The target is shikimate kinase from unclassified Ignavibacteria.

Target sequence: MGSRRKNLIYLTGFMGSGKSTIAPILANTLGYSYRDIDSEIELATGKRVSELFTDHGEKYFRDVERRLLQEASRLQGCIISLGGGTIANEINLQIVKSSGVLIYLAATVDQIMRRVRNKSNRPLLLTPDGERLSEDALQRRIAILLRERIPYYEQADVTVVTGDQPVGLTIDKIVRSINGLVE

Starting binder sequence: DMEEFREIALKIIKILKKIAEELEKKGDIKKAREILYIMMELVEAAGMFDAPYGLYDDLFYEYQRLKKKE

Predicted starting complex, target first:
Amino acid sequence: MGSRRKNLIYLTGFMGSGKSTIAPILANTLGYSYRDIDSEIELATGKRVSELFTDHGEKYFRDVERRLLQEASRLQGCIISLGGGTIANEINLQIVKSSGVLIYLAATVDQIMRRVRNKSNRPLLLTPDGERLSEDALQRRIAILLRERIPYYEQADVTVVTGDQPVGLTIDKIVRSINGLVE
Amino acid sequence: DMEEFREIALKIIKILKKIAEELEKKGDIKKAREILYIMMELVEAAGMFDAPYGLYDDLFYEYQRLKKKE
């Protein structure tokens, strides 16, 4: 199969990868609309993602997620931000890769740690008793979670490292990297 | 397999949630909090700490709320 131009872009990446900052700027740069799949699930069900898991289980959540992802896959001129675990499901990964360009926003464990810490009050940073995790404990937690997901993230069509450069340079790199893949 | 473990963990969490609610209603706040701690440990052990988004966070904040009532 030769490449065909697409006009649907999916962004994936671990928490702290810069996805929430980059997605709306990229959408504006391309003249695209923007959607977040977890927000769409919450709107469609009237429940938080966490409630769907506790009330109905993972299979139900994944069924809803797949259905909404299939609907989103028919959009044009759109940036779709994926949840951190969305493409850790082979069916979802296939939907994404067949309908659009998948971009992995990569960050090092150290970069993720710094960015997560800057989002104060996240339980990820704390023990159950409300004390800050040690640097080593946080690093181990992030490394374990990321390792489980990296095999899926690395199947992206494009990988862009969201490092220490200004966001504008990151956007320019993304736009160059998807040239010829999107309209 | 991790998908199987996650499903079992969620079933246990659903049961434990009901137990914690009944304990709080009866005024046994310390035991209700201890149940929440177990639920948080299950979520982390099953690899659900950051996905689904908010699951661990919800349990953490409920644990903190009960801790303050003690």

All structures and outcomes here are computed predictions, and none has been confirmed by experiment.

## Step 1: Lys14 and Asp50

What do the binder substitutions K14N and D50W do?

Result: Computed binding is essentially unchanged, so the starting design remains the incumbent, the best so far. In the binder's loop, Trp50 trades a salt bridge to target Arg149 for wider nonpolar contact, including target Phe14, Leu124 and Ile142. Binder Asn14 shifts a backbone hydrogen bond from target Asp55 to Thr54. Gains and losses may cancel.

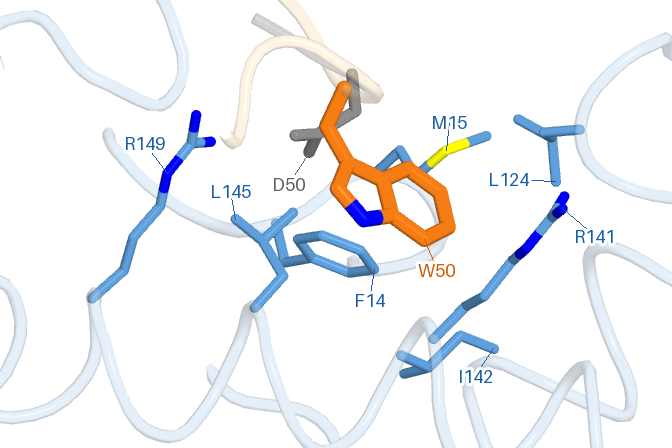
D50W, with the old side chain gray, the new one orange, and target residues including Met15, Leu124 and Arg149 blue. In every panel, a dashed line is a polar contact in that particular model; the text follows the consensus of the predictions, so the two can differ.

## Step 2: Lys18 and Met39

How do K18E in helix 1 and M39A in helix 2 fare?

Result: The pair is favored by the calculation and is carried forward. Neither position touches the target steadily, before or after. Binder Glu7 gains contact with target Gly57, and binder Asp50 with target Leu124, but the contacts offer no direct explanation.

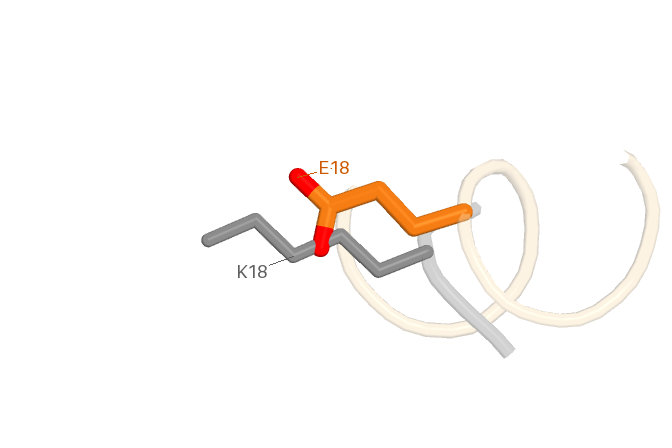
K18E, with no target residue near enough to draw.

## Step 3: Glu3 and Leu55

What follows from E3M with L55I?

Result: Computed binding goes down, and the incumbent stays. Binder Met3 reaches target Glu58, and binder Ile55 meets target Phe53 and Thr54. However, the binder's loop loses contacts with target Arg122 and Leu124, including a salt bridge, which may outweigh the additions.

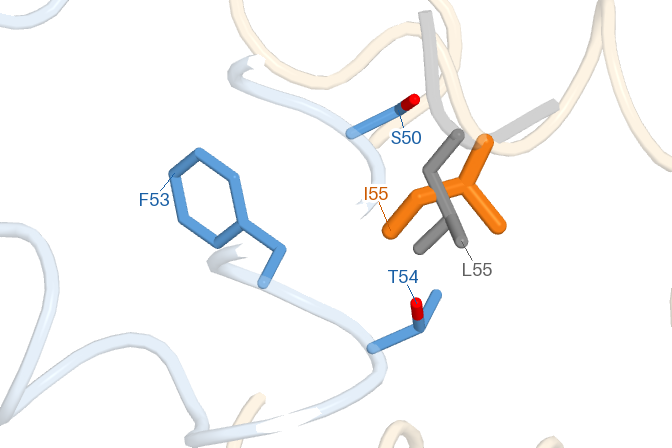
L55I beside target Ser50, Phe53 and Thr54.

## Step 4: Tyr37, Ala51 and Pro52

What happens with Y37K, A51P and P52S?

Result: The modelled interface improves greatly, and all three join the incumbent. Binder Pro51 rests against target Met15 and Leu124, while binder Lys37 keeps the contact with target Pro128. Binder Ser52 gives up proline's contact with target Phe53, which binder Met48 now meets. Moving the rigid proline may shape the loop to fit, though no substitution is tested alone.

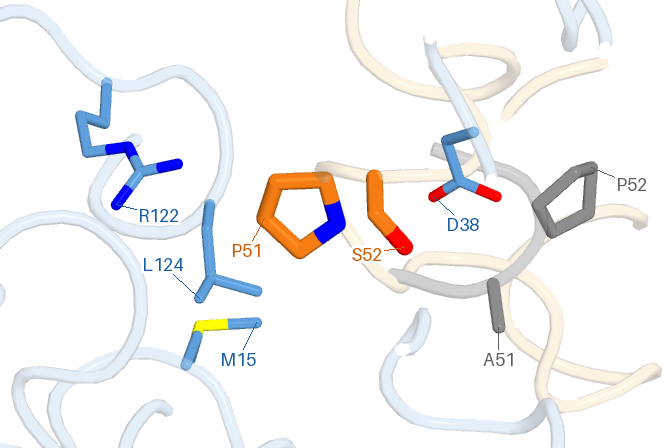
A51P and P52S near target Met15, Asp38, Arg122 and Leu124, with the old binder overlaid on the new pose.

## Step 5: Leu10, Asp50 and Gln64

How does the design respond to L10V, D50L and Q64V?

Result: The set is predicted to weaken binding severely and is dropped. No reliable bound arrangement emerges. In the incumbent, Leu10 lies against target Phe53, Gly57 and Glu58, binder Asp50 pairs with target Arg149, and binder Gln64 hydrogen-bonds to the backbone of target Pro128. Shorter or nonpolar replacements could undermine any of these.

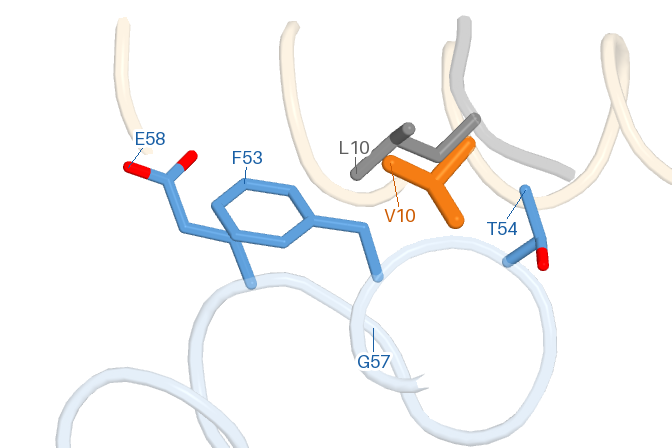
L10V with target Phe53, Thr54, Gly57 and Glu58.

## Step 6: Ala46 and Pro51

What is the effect of A46G and P51M?

Result: They are strongly disfavored by the calculation, and the incumbent stands. The binder cannot be placed with confidence. Its Ala46 has no steady target contact, whereas its Pro51 touches target Met15 and Leu124. Both replacements add flexibility, which might unsettle the loop.

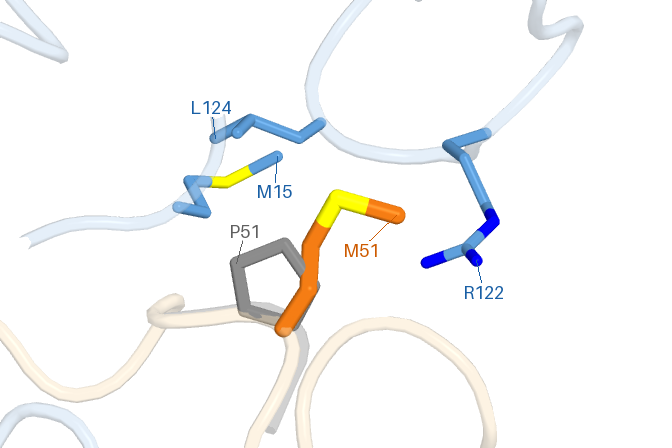
P51M with target Met15, Arg122 and Leu124.

## Step 7: Met2, Phe49 and Tyr56

Where do M2L, F49L and Y56M lead?

Result: The modelled interface deteriorates, so none is kept. Binder Met56 still touches target Pro123 but lacks the hydroxyl suited to hydrogen bonding with target Arg141. Binder Leu49 loses contact with target Leu124, and binder Leu2 has no steady partner.

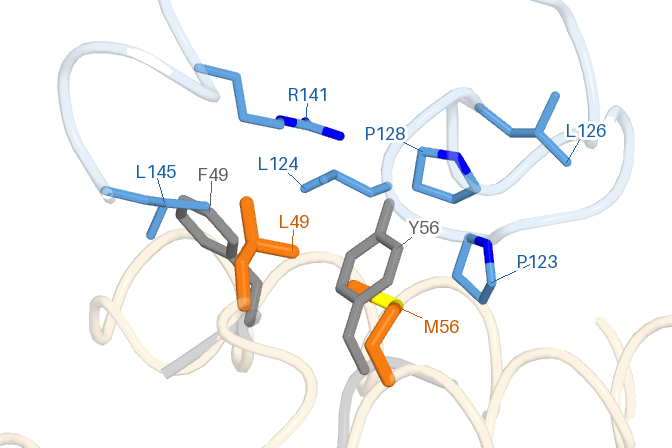
F49L and Y56M among target Pro123, Leu124, Arg141 and Leu145.

## Step 8: Leu10 and Phe60

What comes of pairing L10A with F60W?

Result: Computed binding goes down sharply, leaving the incumbent in place. Binder Ala10 only grazes target Phe53 and loses Gly57 and Glu58, suggesting it is too short. Binder Trp60 exchanges contact with target Pro128 for a hydrogen bond to the backbone of target Thr127. Either change could be costly.

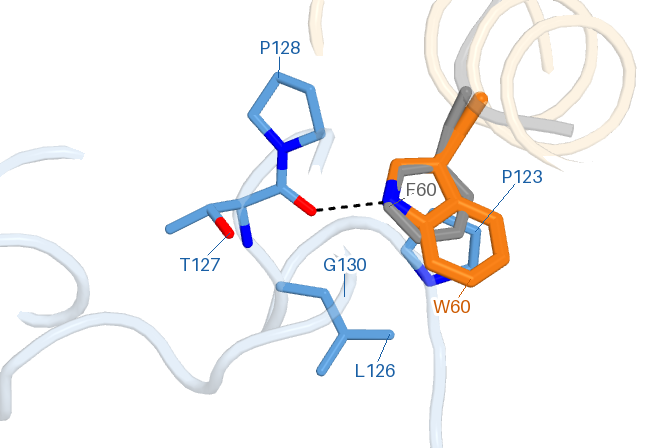
F60W beside target Pro123, Leu126, Thr127 and Pro128.

## Step 9: Met40, Gly47 and Phe60

How do M40R, G47V and F60Q perform?

Result: The trio is computed to be highly unfavorable and is discarded. Binder Arg40 loses methionine's contact with target Pro128, and binder Gln60 leaves target Pro123, Leu126 and Pro128. Polar side chains probably suit this nonpolar patch poorly. Binder Val47, like the glycine, merely brushes the target.

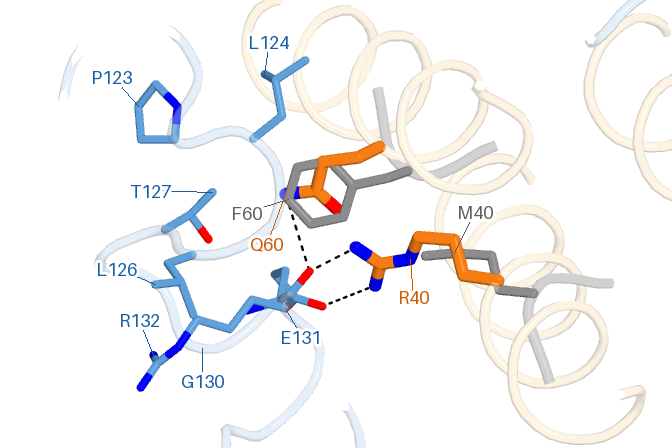
F60Q and M40R near target Pro123, Leu126 and Thr127.

## Step 10: Lys37, Ser52 and Tyr63

What if K37Y and S52P restore two starting residues, alongside Y63K?

Result: The modelled interface deteriorates greatly, and the incumbent holds. Binder Pro52 gains contacts including target Phe53, and binder Tyr37 and Lys63 both engage target Asp129. Yet binder Met48 loses target Phe53, and binder Pro51 loses target Leu124. Consecutive prolines may distort the loop.

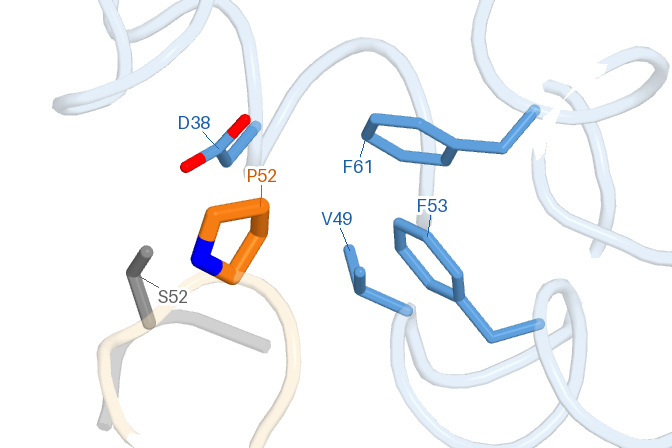
S52P with target Asp38, Val49, Phe53 and Phe61.

## Step 11: Tyr53 and Gly54

What do Y53F and G54H do in the loop?

Result: They are predicted to weaken binding greatly and are not retained. No dependable pose is found. Phenylalanine lacks the hydroxyl with which binder Tyr53 can bond to target Arg62 and Arg149, and histidine may crowd the space near target Ser50.

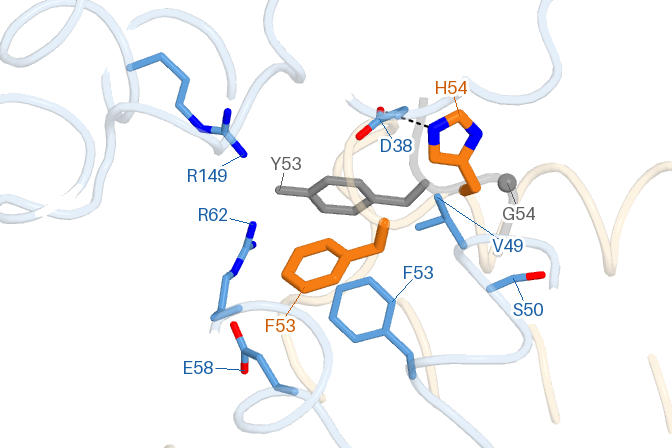
Y53F and G54H near target Ser50, Phe53, Arg62 and Arg149.

## Step 12: Met2 and Phe60

How does M2Y with F60A compare?

Result: This pair is disfavored by the calculation and set aside. Binder Ala60 retains target Pro123 but no longer reaches Leu126 or Pro128, and binder Tyr61 and Gln64 lose contacts nearby. Binder Tyr2 makes no steady contact, so the missing ring is the likelier cause.

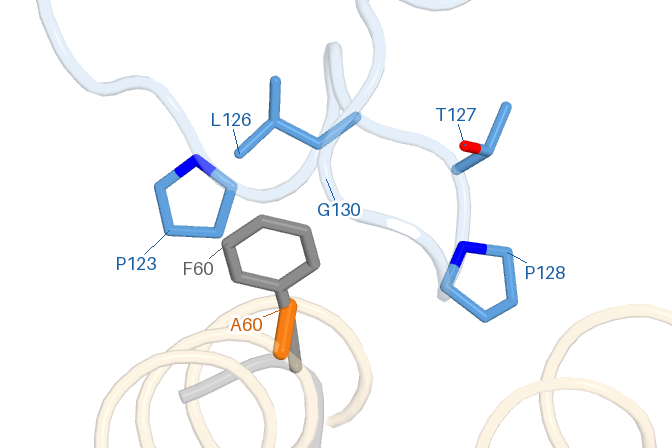
F60A beside target Pro123, Leu126 and Pro128.

## Step 13: Phe49, Pro51 and Tyr53

What happens when the loop takes F49W, P51G and Y53W?

Result: Computed binding goes down, and the incumbent is unchanged. Binder Trp49 keeps the same partners, but binder Gly51 loses target Met15 and Leu124. Binder Trp53 stays against target Phe53 while forfeiting hydrogen bonds to target Ser50, Arg62 and Arg149. Larger rings apparently cannot compensate.

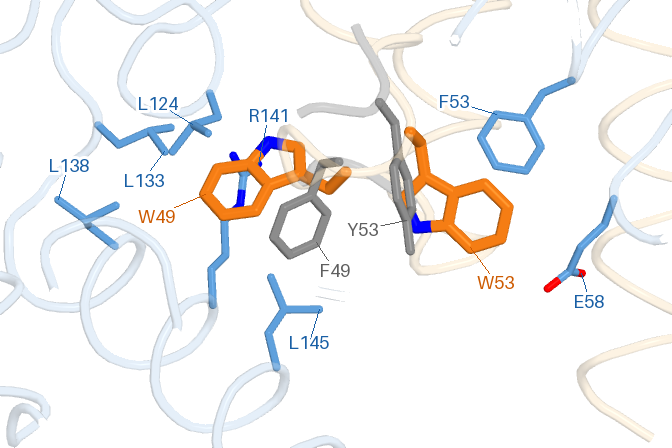
Y53W and F49W among target Phe53, Glu58, Leu124, Arg141 and Leu145.

## Step 14: Phe49 and Tyr53

What about F49I with Y53F?

Result: The combination is computed to be unfavorable and is dropped. Binder Phe53 keeps its backbone bond to target Ser50 but loses the hydrogen bonds to target Arg62 and Arg149. Binder Ile49 retains its partners, although binder Glu44 and Tyr56 lose contacts with target Arg141. The surviving pose suggests that G54H contributes to the larger setback in step 11.

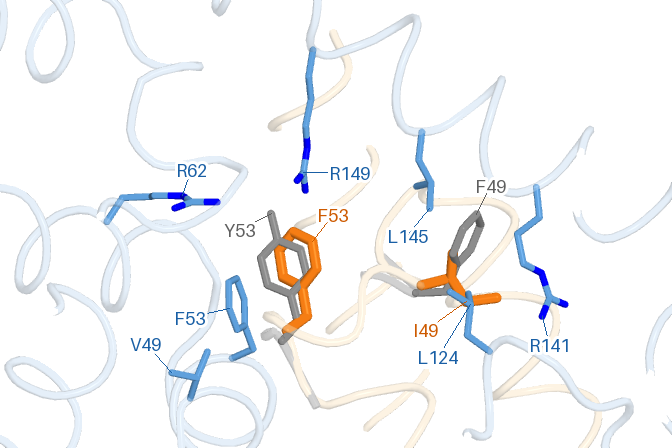
Y53F and F49I with target Arg62, Leu124, Arg141 and Arg149.

## Step 15: Gly54 and Tyr56

How do G54L and Y56F turn out?

Result: The calculation strongly disfavors them, and neither is kept. The binder's placement becomes uncertain. Phenylalanine cannot supply tyrosine's hydrogen bond to target Arg141, but step 7 loses that bond and retains a pose. Suspicion therefore falls on replacing binder Gly54, whose small size or backbone freedom may be needed.

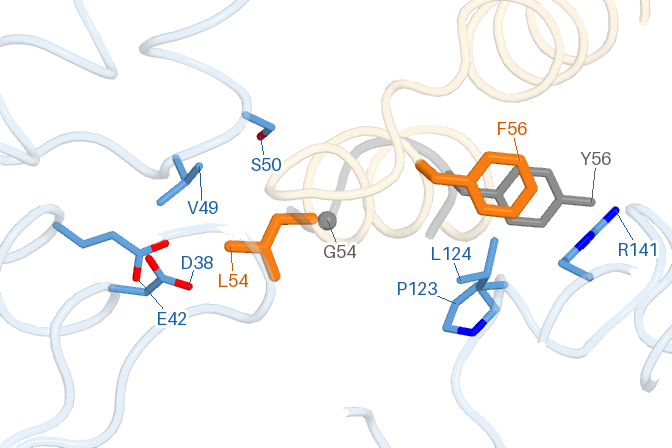
Y56F and G54L near target Ser50, Pro123 and Arg141.

## Step 16: Glu3 and Phe49

What does combining E3M and F49L do?

Result: It is predicted to strengthen binding, giving a new incumbent. Binder Met3 lies along target Glu58 and Lys59, where glutamate has no steady contact and may be repelled by Glu58. Binder Leu49 keeps target Leu124, Arg141 and Leu145, although binder Tyr56 loses its bond to that arginine. Each substitution appears earlier in a losing set (steps 3 and 7), so its companions seem to matter.

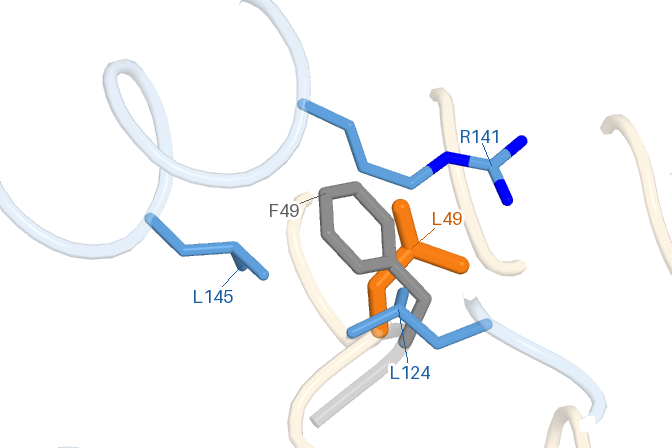
F49L beside target Leu124, Arg141 and Leu145.

## Step 17: Leu10, Asp57 and Lys67

What follows from L10V, D57I and K67Y?

Result: Computed binding goes down steeply, and the incumbent stays. Without a trustworthy pose, the cause is uncertain. Tyrosine cannot reproduce the salt bridge from binder Lys67 to target Asp129, and binder Ile57 removes a charge beside target Pro123. Binder Leu10 is shortened, as in steps 5 and 8, though never alone.

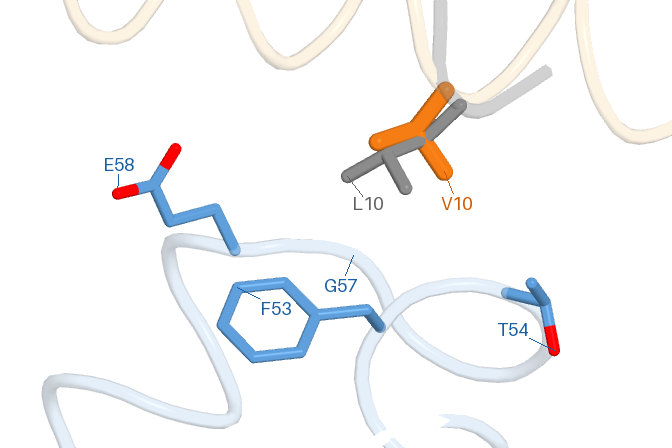
L10V near target Phe53, Thr54, Gly57 and Glu58.

## What this target wants

The best design comes from step 16 and carries E3M, K18E, Y37K, M39A, F49L, A51P and P52S. Its modelled interface is confident and greatly improved over the start.

Final binder sequence: DMMEFREIALKIIKILKEIAEELEKKGDIKKAREILKIAMELVEAAGMLDPSYGLYDDLFYEYQRLKKKE

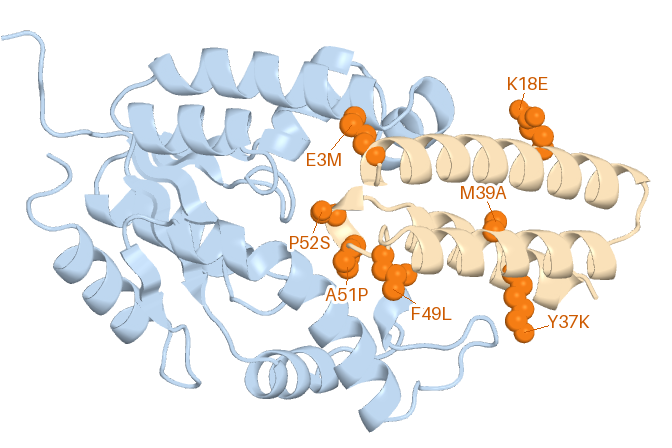
The final complex, with the target pale blue, the binder pale orange, and side chains changed from the start as orange spheres.

The predictions favor nonpolar side chains on three target patches. Binder Leu10, Met48 and Leu55 cover target Phe53, with binder Met3 nearby on target Glu58 and Lys59. Binder Leu49 (or phenylalanine) and Pro51 cover target Met15, Leu124 and Leu145. Binder Phe60 spans target Pro123, Leu126 and Pro128, with binder Met40 alongside.

They also favor polar partners around these patches: binder Tyr53 for target Arg62 and Arg149, acidic binder residues at 44, 50 and 58 for target Arg141, Arg149 and Arg48, and basic ones at 6 and 67 for target Glu58 and Asp129.

In the binder, the predictions argue against shortening Leu10, replacing Pro51, Tyr53 or Phe60, enlarging Gly54, or placing prolines at both 51 and 52. Each preference is an inference, since every step changes several residues together.